Biochemist: Which surface of the target does this minibinder cover?

Structural biologist: It lies along an exposed strand and the neighbouring helices of an Hpt domain-containing protein from Streptomyces pristinaespiralis. All the structures and binding effects we discuss come from models, so none is an experimental finding.

Biochemist: The target sequence is MTCCCGTRGADPTVRRPPPTVRRPDRAAQRPGTATGPGGSGTRLTLIRPGRRGLMRDIEALLDELRRLPSSRPADAGDLEALLATVRSAAGRWADVLYEIRESARGIAGPRGEAALEVAFRRAEESYVELEIALSDCARNTGR

The 76-residue starting binder is MNYSVFEIPEEDLDEVLRELKKNFDLENMTIRLRYNKDTDTWEMMLYTRDDDEKLFEEIRKFLKDFGAYDIGDYLR

Co-folded model of the target and the binder:
């Protein structure tokens, strides 16, 4: 049966309409100055693959995995620390899969390229969910 | 989880990020940007939970109107 009525809400509103014409703007300064004034709520990560190379990413991942505790967390603080490490390792894994996807372009066949895309995407999704879990855990422990 | 992928020239990144933060509440989103040195562009990956689908589509439309190249549709 069926569907629920409920299409009533007001249309979503963006505070300002987006511009329709790009401006070439001259923000040519590049910094590395990430001056977000209250960027505490934004989960934004800039990654420059290839700076360290695939082998370095794999070594970093192995080092992080070696440091995982082998026992169950005993309290919320232990869980938070575990999630932070697992989230970091998941990010490294996504970095590895990104590089493999890029290295396989033009070498793998179309099915292989599609499978690598899905593999990378699933790793990124896992990272995002772990980030959410870590944020929730940190908030519940009174941080 | 909703995701979308955009390609943004290096020279435009700071402005795109500034306008995005200015026009939208990004608190429930995760944004990961990976630089591609071969094209001098950033691959922007936007993630949000399923219950924010409307905001997600508004952001996608904004980025397309701003001139970012949407490669997520291509990957579907």
């Amino acid at each position: 049966m069926t569907c629920c009525c409920g299409t009533r809400g007001a249309d979503p509103t963006v505070r300002r309409p987006p511009p329709t014409v790009r401006r070439p703007d001259r923000a040519a300064q590049r910094p590395g100055t990430a001056t977000g004034p209250g960027g505490s709520g934004t989960r934004l990560t800039l990654i420059r693959p290839g700076r360290r190379g695939l082998m370095r990413d794999i070594e970093a991942l192995l080092d992080e995995l070696r440091r995982l505790p082998s026992s169950r967390p005993a309290d919320a603080g232990d869980l938070e620390a575990l999630l932070a490490t697992v989230r970091s390792a998941a990010g490294r894994w996504a970095d590895v899969l990104y590089e493999i996807r890029e290295s396989a372009r033009g070498i793998a066949g179309p099915r292989g390229e599609a499978a690598l895309e899905v593999a990378f995407r699933r790793a990124e999704e896992s990272y995002v969910e772990l980030e959410i879990a870590l944020s929730d855990c940190a908030r519940n422990t009174g941080r | 989880m909703n995701y979308s992928v955009f390609e943004i020239p290096e020279e435009d990144l700071d402005e795109v990020l500034r306008e995005l933060k200015k026009n939208f509440d990004l608190e429930n989103m995760t944004i990961r940007l990976r630089y591609n040195k071969d094209t001098d562009t950033w691959e922007m990956m936007l993630y949000t939970r399923d219950d924010d689908e409307k905001l997600f589509e508004e952001i996608r439309k904004f980025l397309k109107d701003f001139g970012a190249y949407d490669i997520g549709d291509y990957l579907r």

How do they meet?

Structural biologist: The binder's second strand pairs with the backbone of target Arg43, Thr45 and Ile47. Its sheet also faces the target helices, where aromatic Tyr98, Phe120 and Tyr127 lie among charged residues such as Asp95, Arg101 and Glu124.

Biochemist: What does p.Arg34Ile do, in the binder's second strand?

Structural biologist: Predicted binding is much weaker, with no reliable pose. Arg34 packs against target Ile47, Tyr98 and Phe120 and forms salt bridges with Asp95 and Glu124. Isoleucine is short and uncharged, so it probably leaves those acids without a partner. The starting design stays.

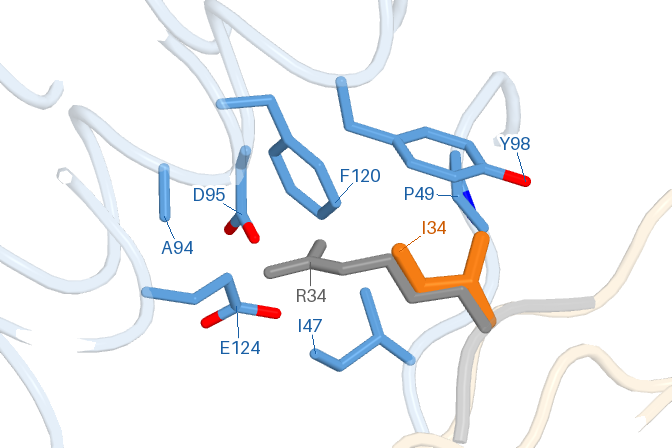
Binder p.Arg34Ile on the earlier pose near target Asp95, Tyr98 and Glu124, with the old side chain gray, the new one orange and target residues blue. These views use one predicted model apiece and draw its polar contacts as dashes; the description keeps to bonds found in a majority of the models.

Biochemist: And p.Glu15Gln, in the first helix?

Structural biologist: Predicted binding is essentially unchanged, so it is not kept. Glu15 only grazes target Arg23, and glutamine makes no lasting contact, suggesting this charge matters little.

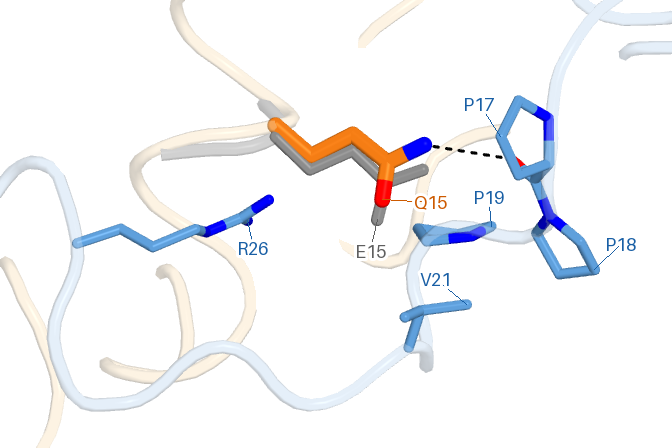
Binder p.Glu15Gln near target Pro19, Val21 and Arg26, with the old binder laid onto the new pose.

Biochemist: What about p.Met45Phe, in the third strand?

Structural biologist: Predicted binding is stronger, making this the best design so far. Methionine rests against target Phe120, whereas phenylalanine also reaches Tyr98. A rigid ring plausibly fills this aromatic patch better. The binder shifts too, and its Arg32 gains a salt bridge to target Asp95.

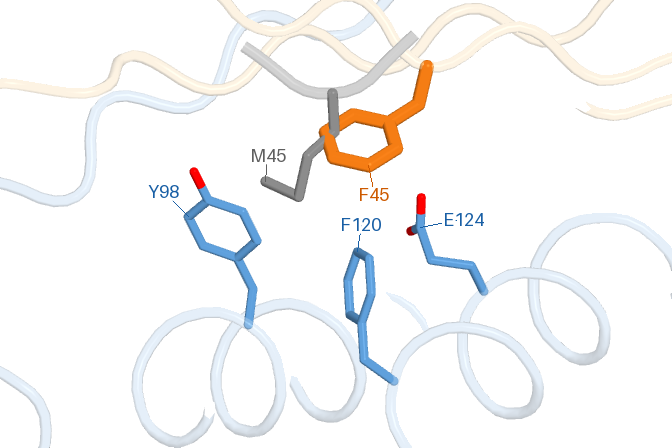
Binder p.Met45Phe beside target Tyr98, Phe120 and Glu124.

Biochemist: Does p.Asp14Glu matter on that background?

Structural biologist: It leaves predicted binding about the same and is not adopted. Asp14, in the first helix, lies against target Pro31, while the longer glutamate finds no stable partner. Binder Glu11 also loses a salt bridge to target Arg23, so both contacts look dispensable.

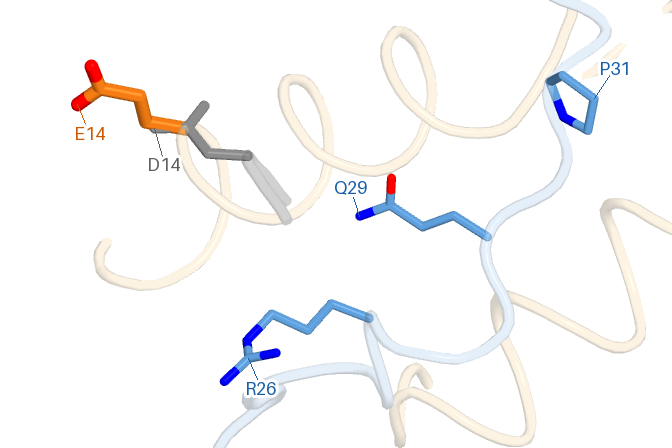
Binder p.Asp14Glu near target Arg26, Gln29 and Pro31.

Biochemist: Suppose we combine p.Glu15Ala, p.Tyr74Glu and p.Leu75Gly.

Structural biologist: There is no clear change in predicted binding, and the best design so far stands. The original residues just brush target Arg26, Arg8 and Glu117, respectively, and their replacements make no persistent contact. These peripheral positions apparently have little to lose.

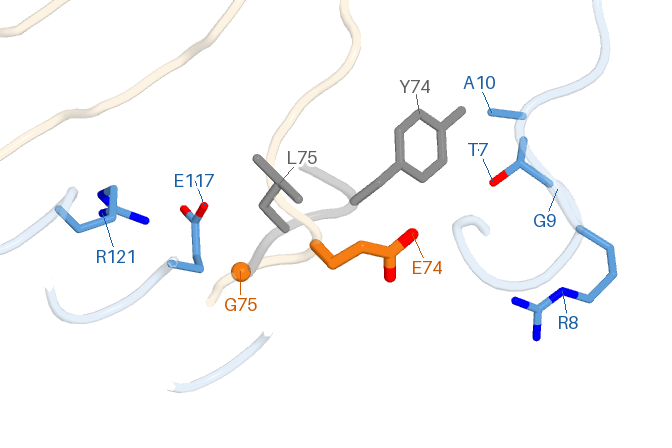
Binder p.Tyr74Glu and p.Leu75Gly near target Arg8, Glu117 and Arg121.

Biochemist: How about p.Thr30Asn, p.Arg34Ile and p.Phe66Tyr?

Structural biologist: This variant is predicted to bind far more weakly and is dropped. No dependable pose emerges. Thr30 had packed against target Val128 and hydrogen-bonded to Glu131, while Phe66 had only skimmed Arg22. Replacing Arg34 could suffice, given its earlier effect alone, so we cannot judge the other mutations.

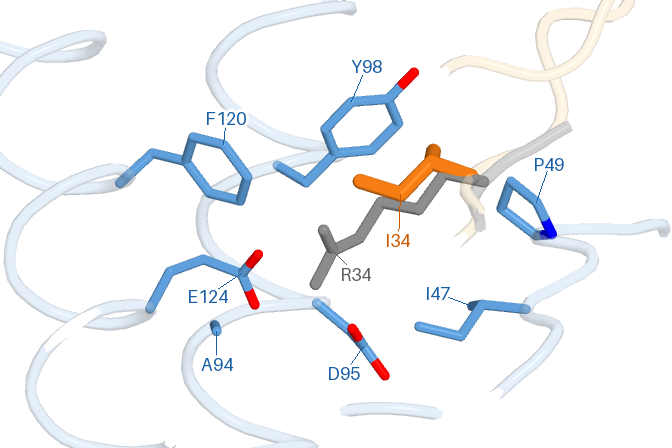
Binder p.Arg34Ile on the earlier pose, near target Asp95, Phe120 and Glu124.

Biochemist: And p.Thr30Ser, p.Ile31Leu and p.Arg32Glu, all in the second strand?

Structural biologist: Predicted binding is again much weaker, without a credible pose, so none is kept. Thr30 contacts target Val128 and Glu131, Ile31 pairs with the target strand and packs against Leu44, and Arg32 forms salt bridges with Asp95 and Glu124. Putting glutamate beside those acids probably causes repulsion, although this variant cannot separate the three effects.

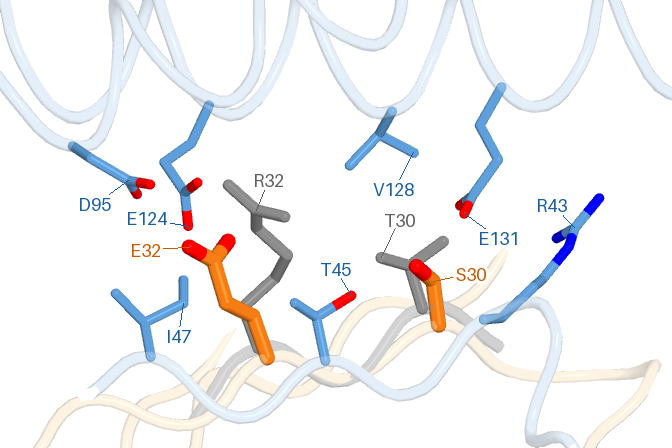
Binder p.Arg32Glu and p.Thr30Ser on the earlier pose, near target Asp95, Glu124, Val128 and Glu131.

Biochemist: What happens with p.Glu10Asp, p.Glu15Arg and p.Tyr47Phe?

Structural biologist: Predicted binding holds roughly level, and the set is not retained. Binder position 10 trades a salt bridge with target Arg48 for one with Arg30, while Arg15 finds no regular partner. In the third strand, Phe47 loses tyrosine's hydrogen bond to target Glu124 but packs against Glu124, Glu125 and Val128. Gains and losses may cancel.

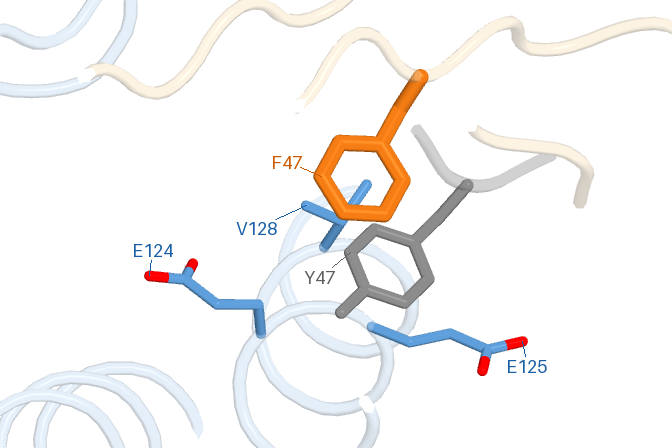
Binder p.Tyr47Phe beside target Glu124, Glu125 and Val128.

Biochemist: And p.Tyr47Phe together with p.Asn2Leu and p.Leu13Phe?

Structural biologist: Stronger binding is predicted, and all three enter the best design so far. Phe13, in the first helix, packs against target Leu46, which leucine scarcely reached. Binder Phe47 again trades its hydrogen bond for wider packing, and position 2 has no sustained contact before or after. Binder Tyr3 also gains a hydrogen bond to target Glu125. Better coverage of Leu46 is a plausible cause, but no mutation is isolated.

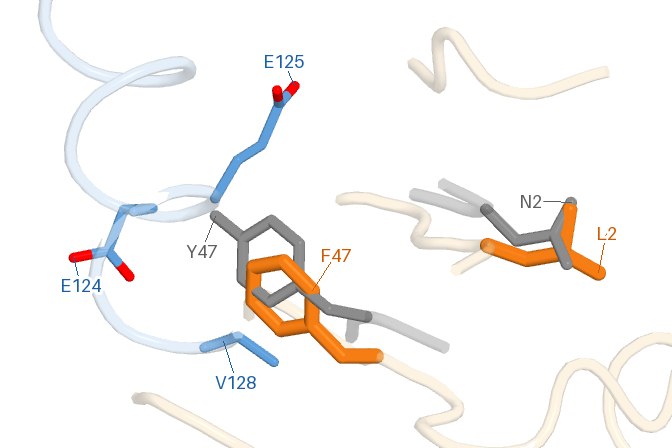
Binder p.Tyr47Phe and p.Asn2Leu, with target Glu124, Glu125 and Val128.

Biochemist: Now take p.Glu27Ser, p.Met29Tyr and p.Arg34Tyr.

Structural biologist: Predicted binding is weaker, so we leave them behind. Ser27 gains a backbone hydrogen bond to target Arg43, but Tyr29 loses methionine's backbone pairing with that residue. Tyr34 keeps the packing and hydrogen-bonds to target Asp95, yet cannot form arginine's salt bridges. Either loss could contribute.

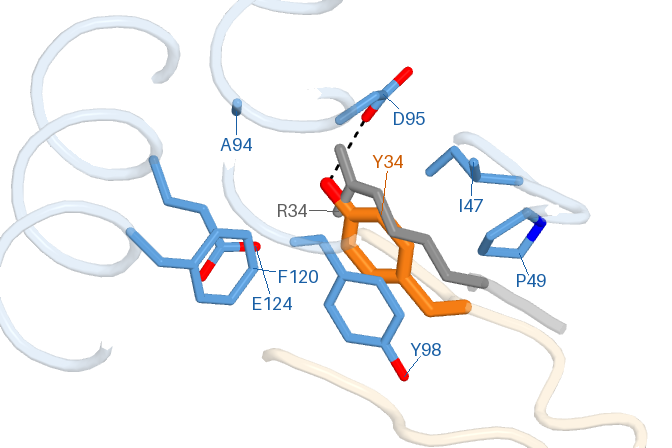
Binder p.Arg34Tyr among target Ile47, Asp95, Tyr98, Phe120 and Glu124.

Biochemist: What does p.Arg34Tyr do alone?

Structural biologist: It makes predicted binding far weaker, and arginine stays. The ring packs against target Ile47, Pro49, Tyr98 and Phe120 and hydrogen-bonds to Asp95, but the salt bridges to Asp95 and Glu124 are gone. Together with the isoleucine result, that suggests packing cannot replace positive charge here. Why the triple variant suffers less is unclear.

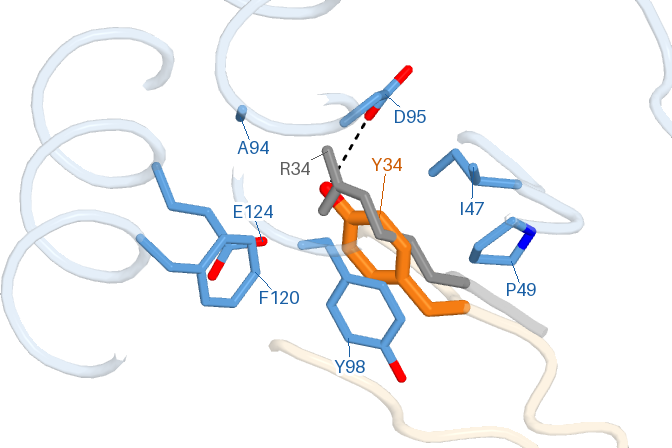
Binder p.Arg34Tyr near target Pro49, Asp95, Tyr98 and Glu124.

Biochemist: What about p.Lys21Leu, in the first helix?

Structural biologist: Predicted binding becomes much weaker, so lysine remains. Both side chains only graze target Leu44. The binder moves, and its Tyr3 loses hold of target Glu125, but other contacts form, so the interface does not readily explain such a large effect.

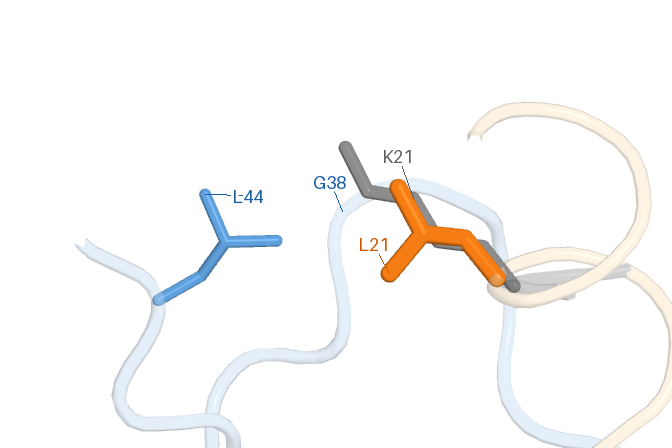
Binder p.Lys21Leu near target Gly38 and Leu44, with the old binder laid onto the new pose.

Biochemist: And p.Met29Tyr by itself?

Structural biologist: The prediction is weaker binding, and it is set aside. Met29, early in the second strand, pairs through its backbone with target Arg43, whereas Tyr29 hardly touches it. The bulky ring may be awkward here, though any side-chain effect on the target looks indirect.

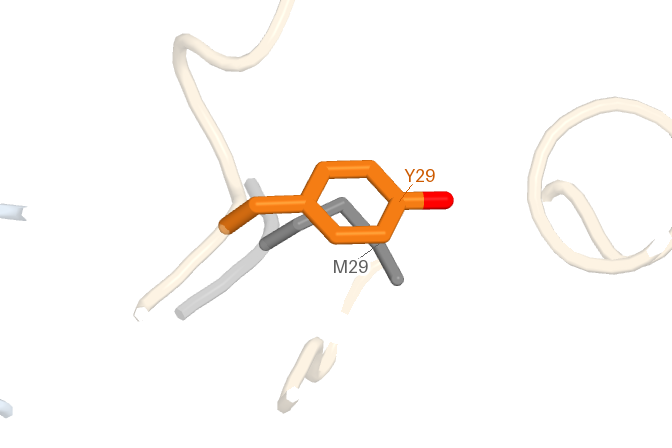
Binder p.Met29Tyr, with no target residue close enough to be drawn.

Biochemist: And p.Glu27Ser by itself?

Structural biologist: Predicted binding is about the same, so glutamate stays. Either residue in this binder loop only brushes target Ser40, Gly41 and Thr42. The earlier triple variant's loss therefore probably comes from its tyrosines.

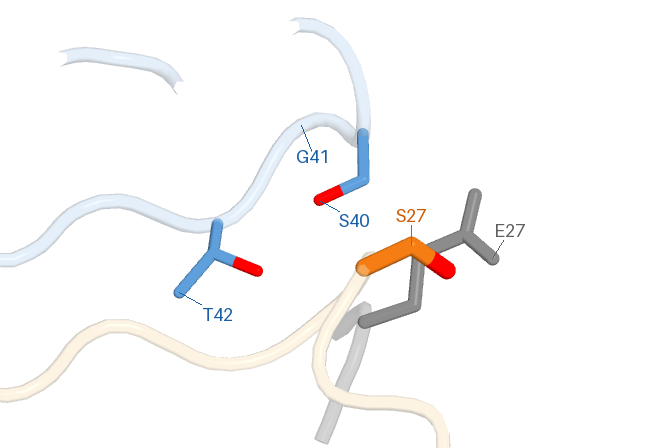
Binder p.Glu27Ser beside target Ser40, Gly41 and Thr42.

Biochemist: What does p.Leu33Ala do, within the paired strand?

Structural biologist: Predicted binding gets stronger, giving a new best design so far. Alanine keeps the backbone hydrogen bonds to target Thr45 and Ile47 but gives up leucine's packing against Leu46. As the pose adjusts, binder Leu17 settles against Leu46, and binder Asp65 gains a salt bridge to target Arg26. The smaller side chain may leave room for the first helix to fit better.

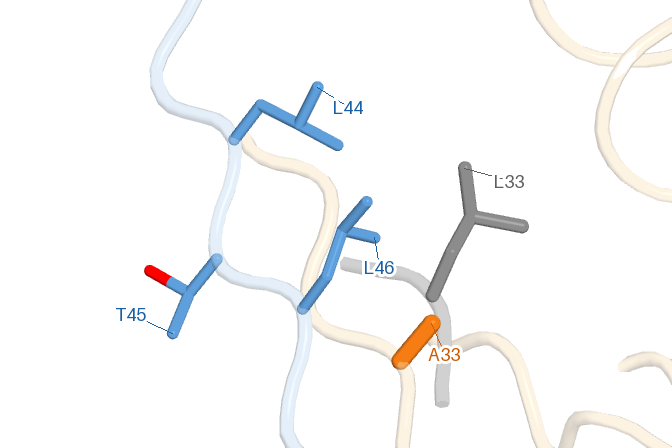
Binder p.Leu33Ala beside target Leu44, Thr45 and Leu46.

Biochemist: How does p.Met29Tyr fare with that alanine in place?

Structural biologist: Binding is predicted to be weaker here too, and methionine stays. This time the backbone pairing with target Arg43 survives, so its loss cannot be the general explanation. Binder Leu17 leaves target Leu46 and binder Tyr3 loses its hydrogen bond to Glu125, while other contacts form. The cause remains uncertain.

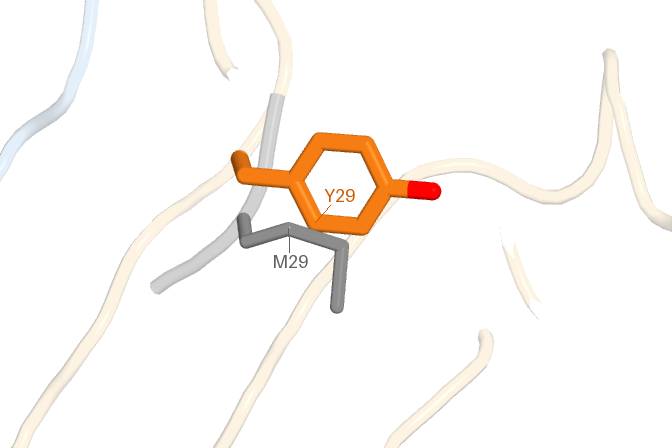
Close-up of binder p.Met29Tyr, with no target residue near enough to show.

Biochemist: And p.Lys21Leu on this background?

Structural biologist: It gives weaker predicted binding and is not carried forward. Lysine lightly touches target Thr35 and Leu44, and leucine lightly touches Thr42. Binder Asp65 loses its salt bridge to target Arg26. Lysine is favored on both backgrounds, but its own contacts do not show why.

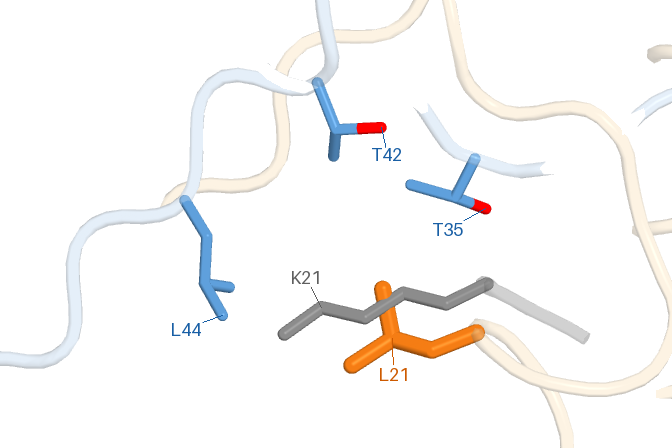
Binder p.Lys21Leu near target Thr35, Thr42 and Leu44.

Biochemist: What about p.Lys22Gly, p.Arg49Leu and p.Tyr69Ile?

Structural biologist: Predicted binding is far weaker, so the best design so far is unchanged. In a binder loop, Leu49 still packs against target Ile132 but lacks arginine's hydrogen bond to the Gly41 backbone. Gly22 loses faint contacts with target Thr33 and Thr35, and Ile69 moves against target Pro19. The Asp65 salt bridge goes too. Glycine might also loosen the first helix, but we cannot apportion the loss.

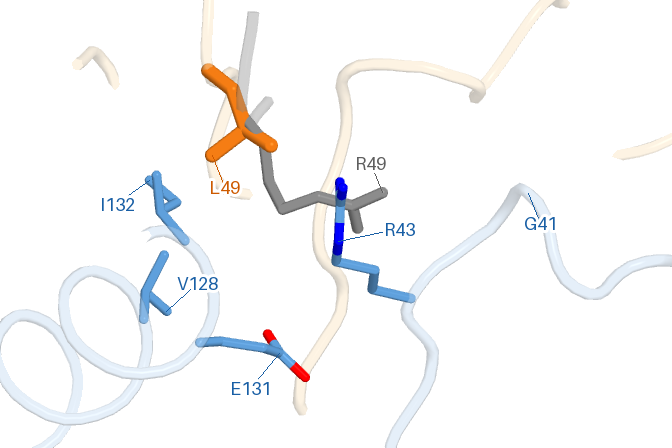
Binder p.Arg49Leu near target Gly41, Arg43 and Ile132.

Biochemist: And p.Glu19Phe, in the first helix?

Structural biologist: Weaker binding is predicted, and glutamate is retained. Neither residue makes a lasting target contact. The pose shifts and binder Asp65 again parts from target Arg26, which may contribute, but nothing at position 19 directly explains the result.

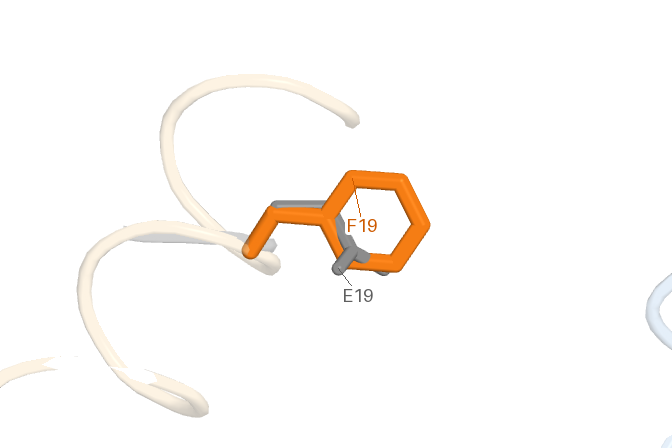
Binder p.Glu19Phe, with the old binder laid onto the new pose and no target residue close enough to be drawn.

Biochemist: Which design is best overall?

Structural biologist: The one carrying p.Asn2Leu, p.Leu13Phe, p.Leu33Ala, p.Met45Phe and p.Tyr47Phe. Its predicted binding is much stronger than the starting design's, and its interface is modelled with confidence.

Its sequence is MLYSVFEIPEEDFDEVLRELKKNFDLENMTIRARYNKDTDTWEMFLFTRDDDEKLFEEIRKFLKDFGAYDIGDYLR

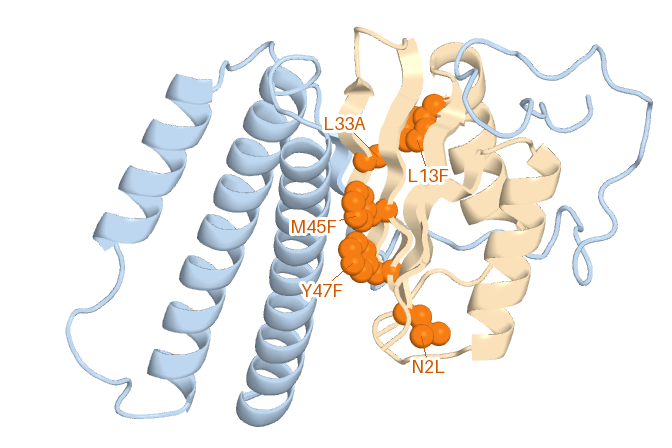
The whole final complex, with the target pale blue, the binder pale orange and side chains that differ from the start as orange spheres.

Biochemist: So what does this target want from a binder?

Structural biologist: The predictions favor a strand, binder positions 29 to 35, paired with the backbone of target Arg43, Thr45 and Ile47. Position 34 needs a long, positive side chain, since arginine reaches both Asp95 and Glu124 while lying against Tyr98 and Phe120. Binder Arg32 appears to support that charge pairing, though it is never changed alone.

They also favor an aromatic ring at binder position 45, against target Phe120, and a small residue at 33, with binder Phe13 and Leu17 covering target Leu46. Binder Phe47 sits against target Val128, but its benefit, like that of Phe13, is seen only in combination.

The models argue against isoleucine or tyrosine at binder position 34, tyrosine at 29, leucine at 21, phenylalanine at 19 and, less certainly, an acid at 32. Peripheral positions such as 14, 15 and 27 tolerate the changes tried, but having few contacts does not guarantee that a residue is free to change.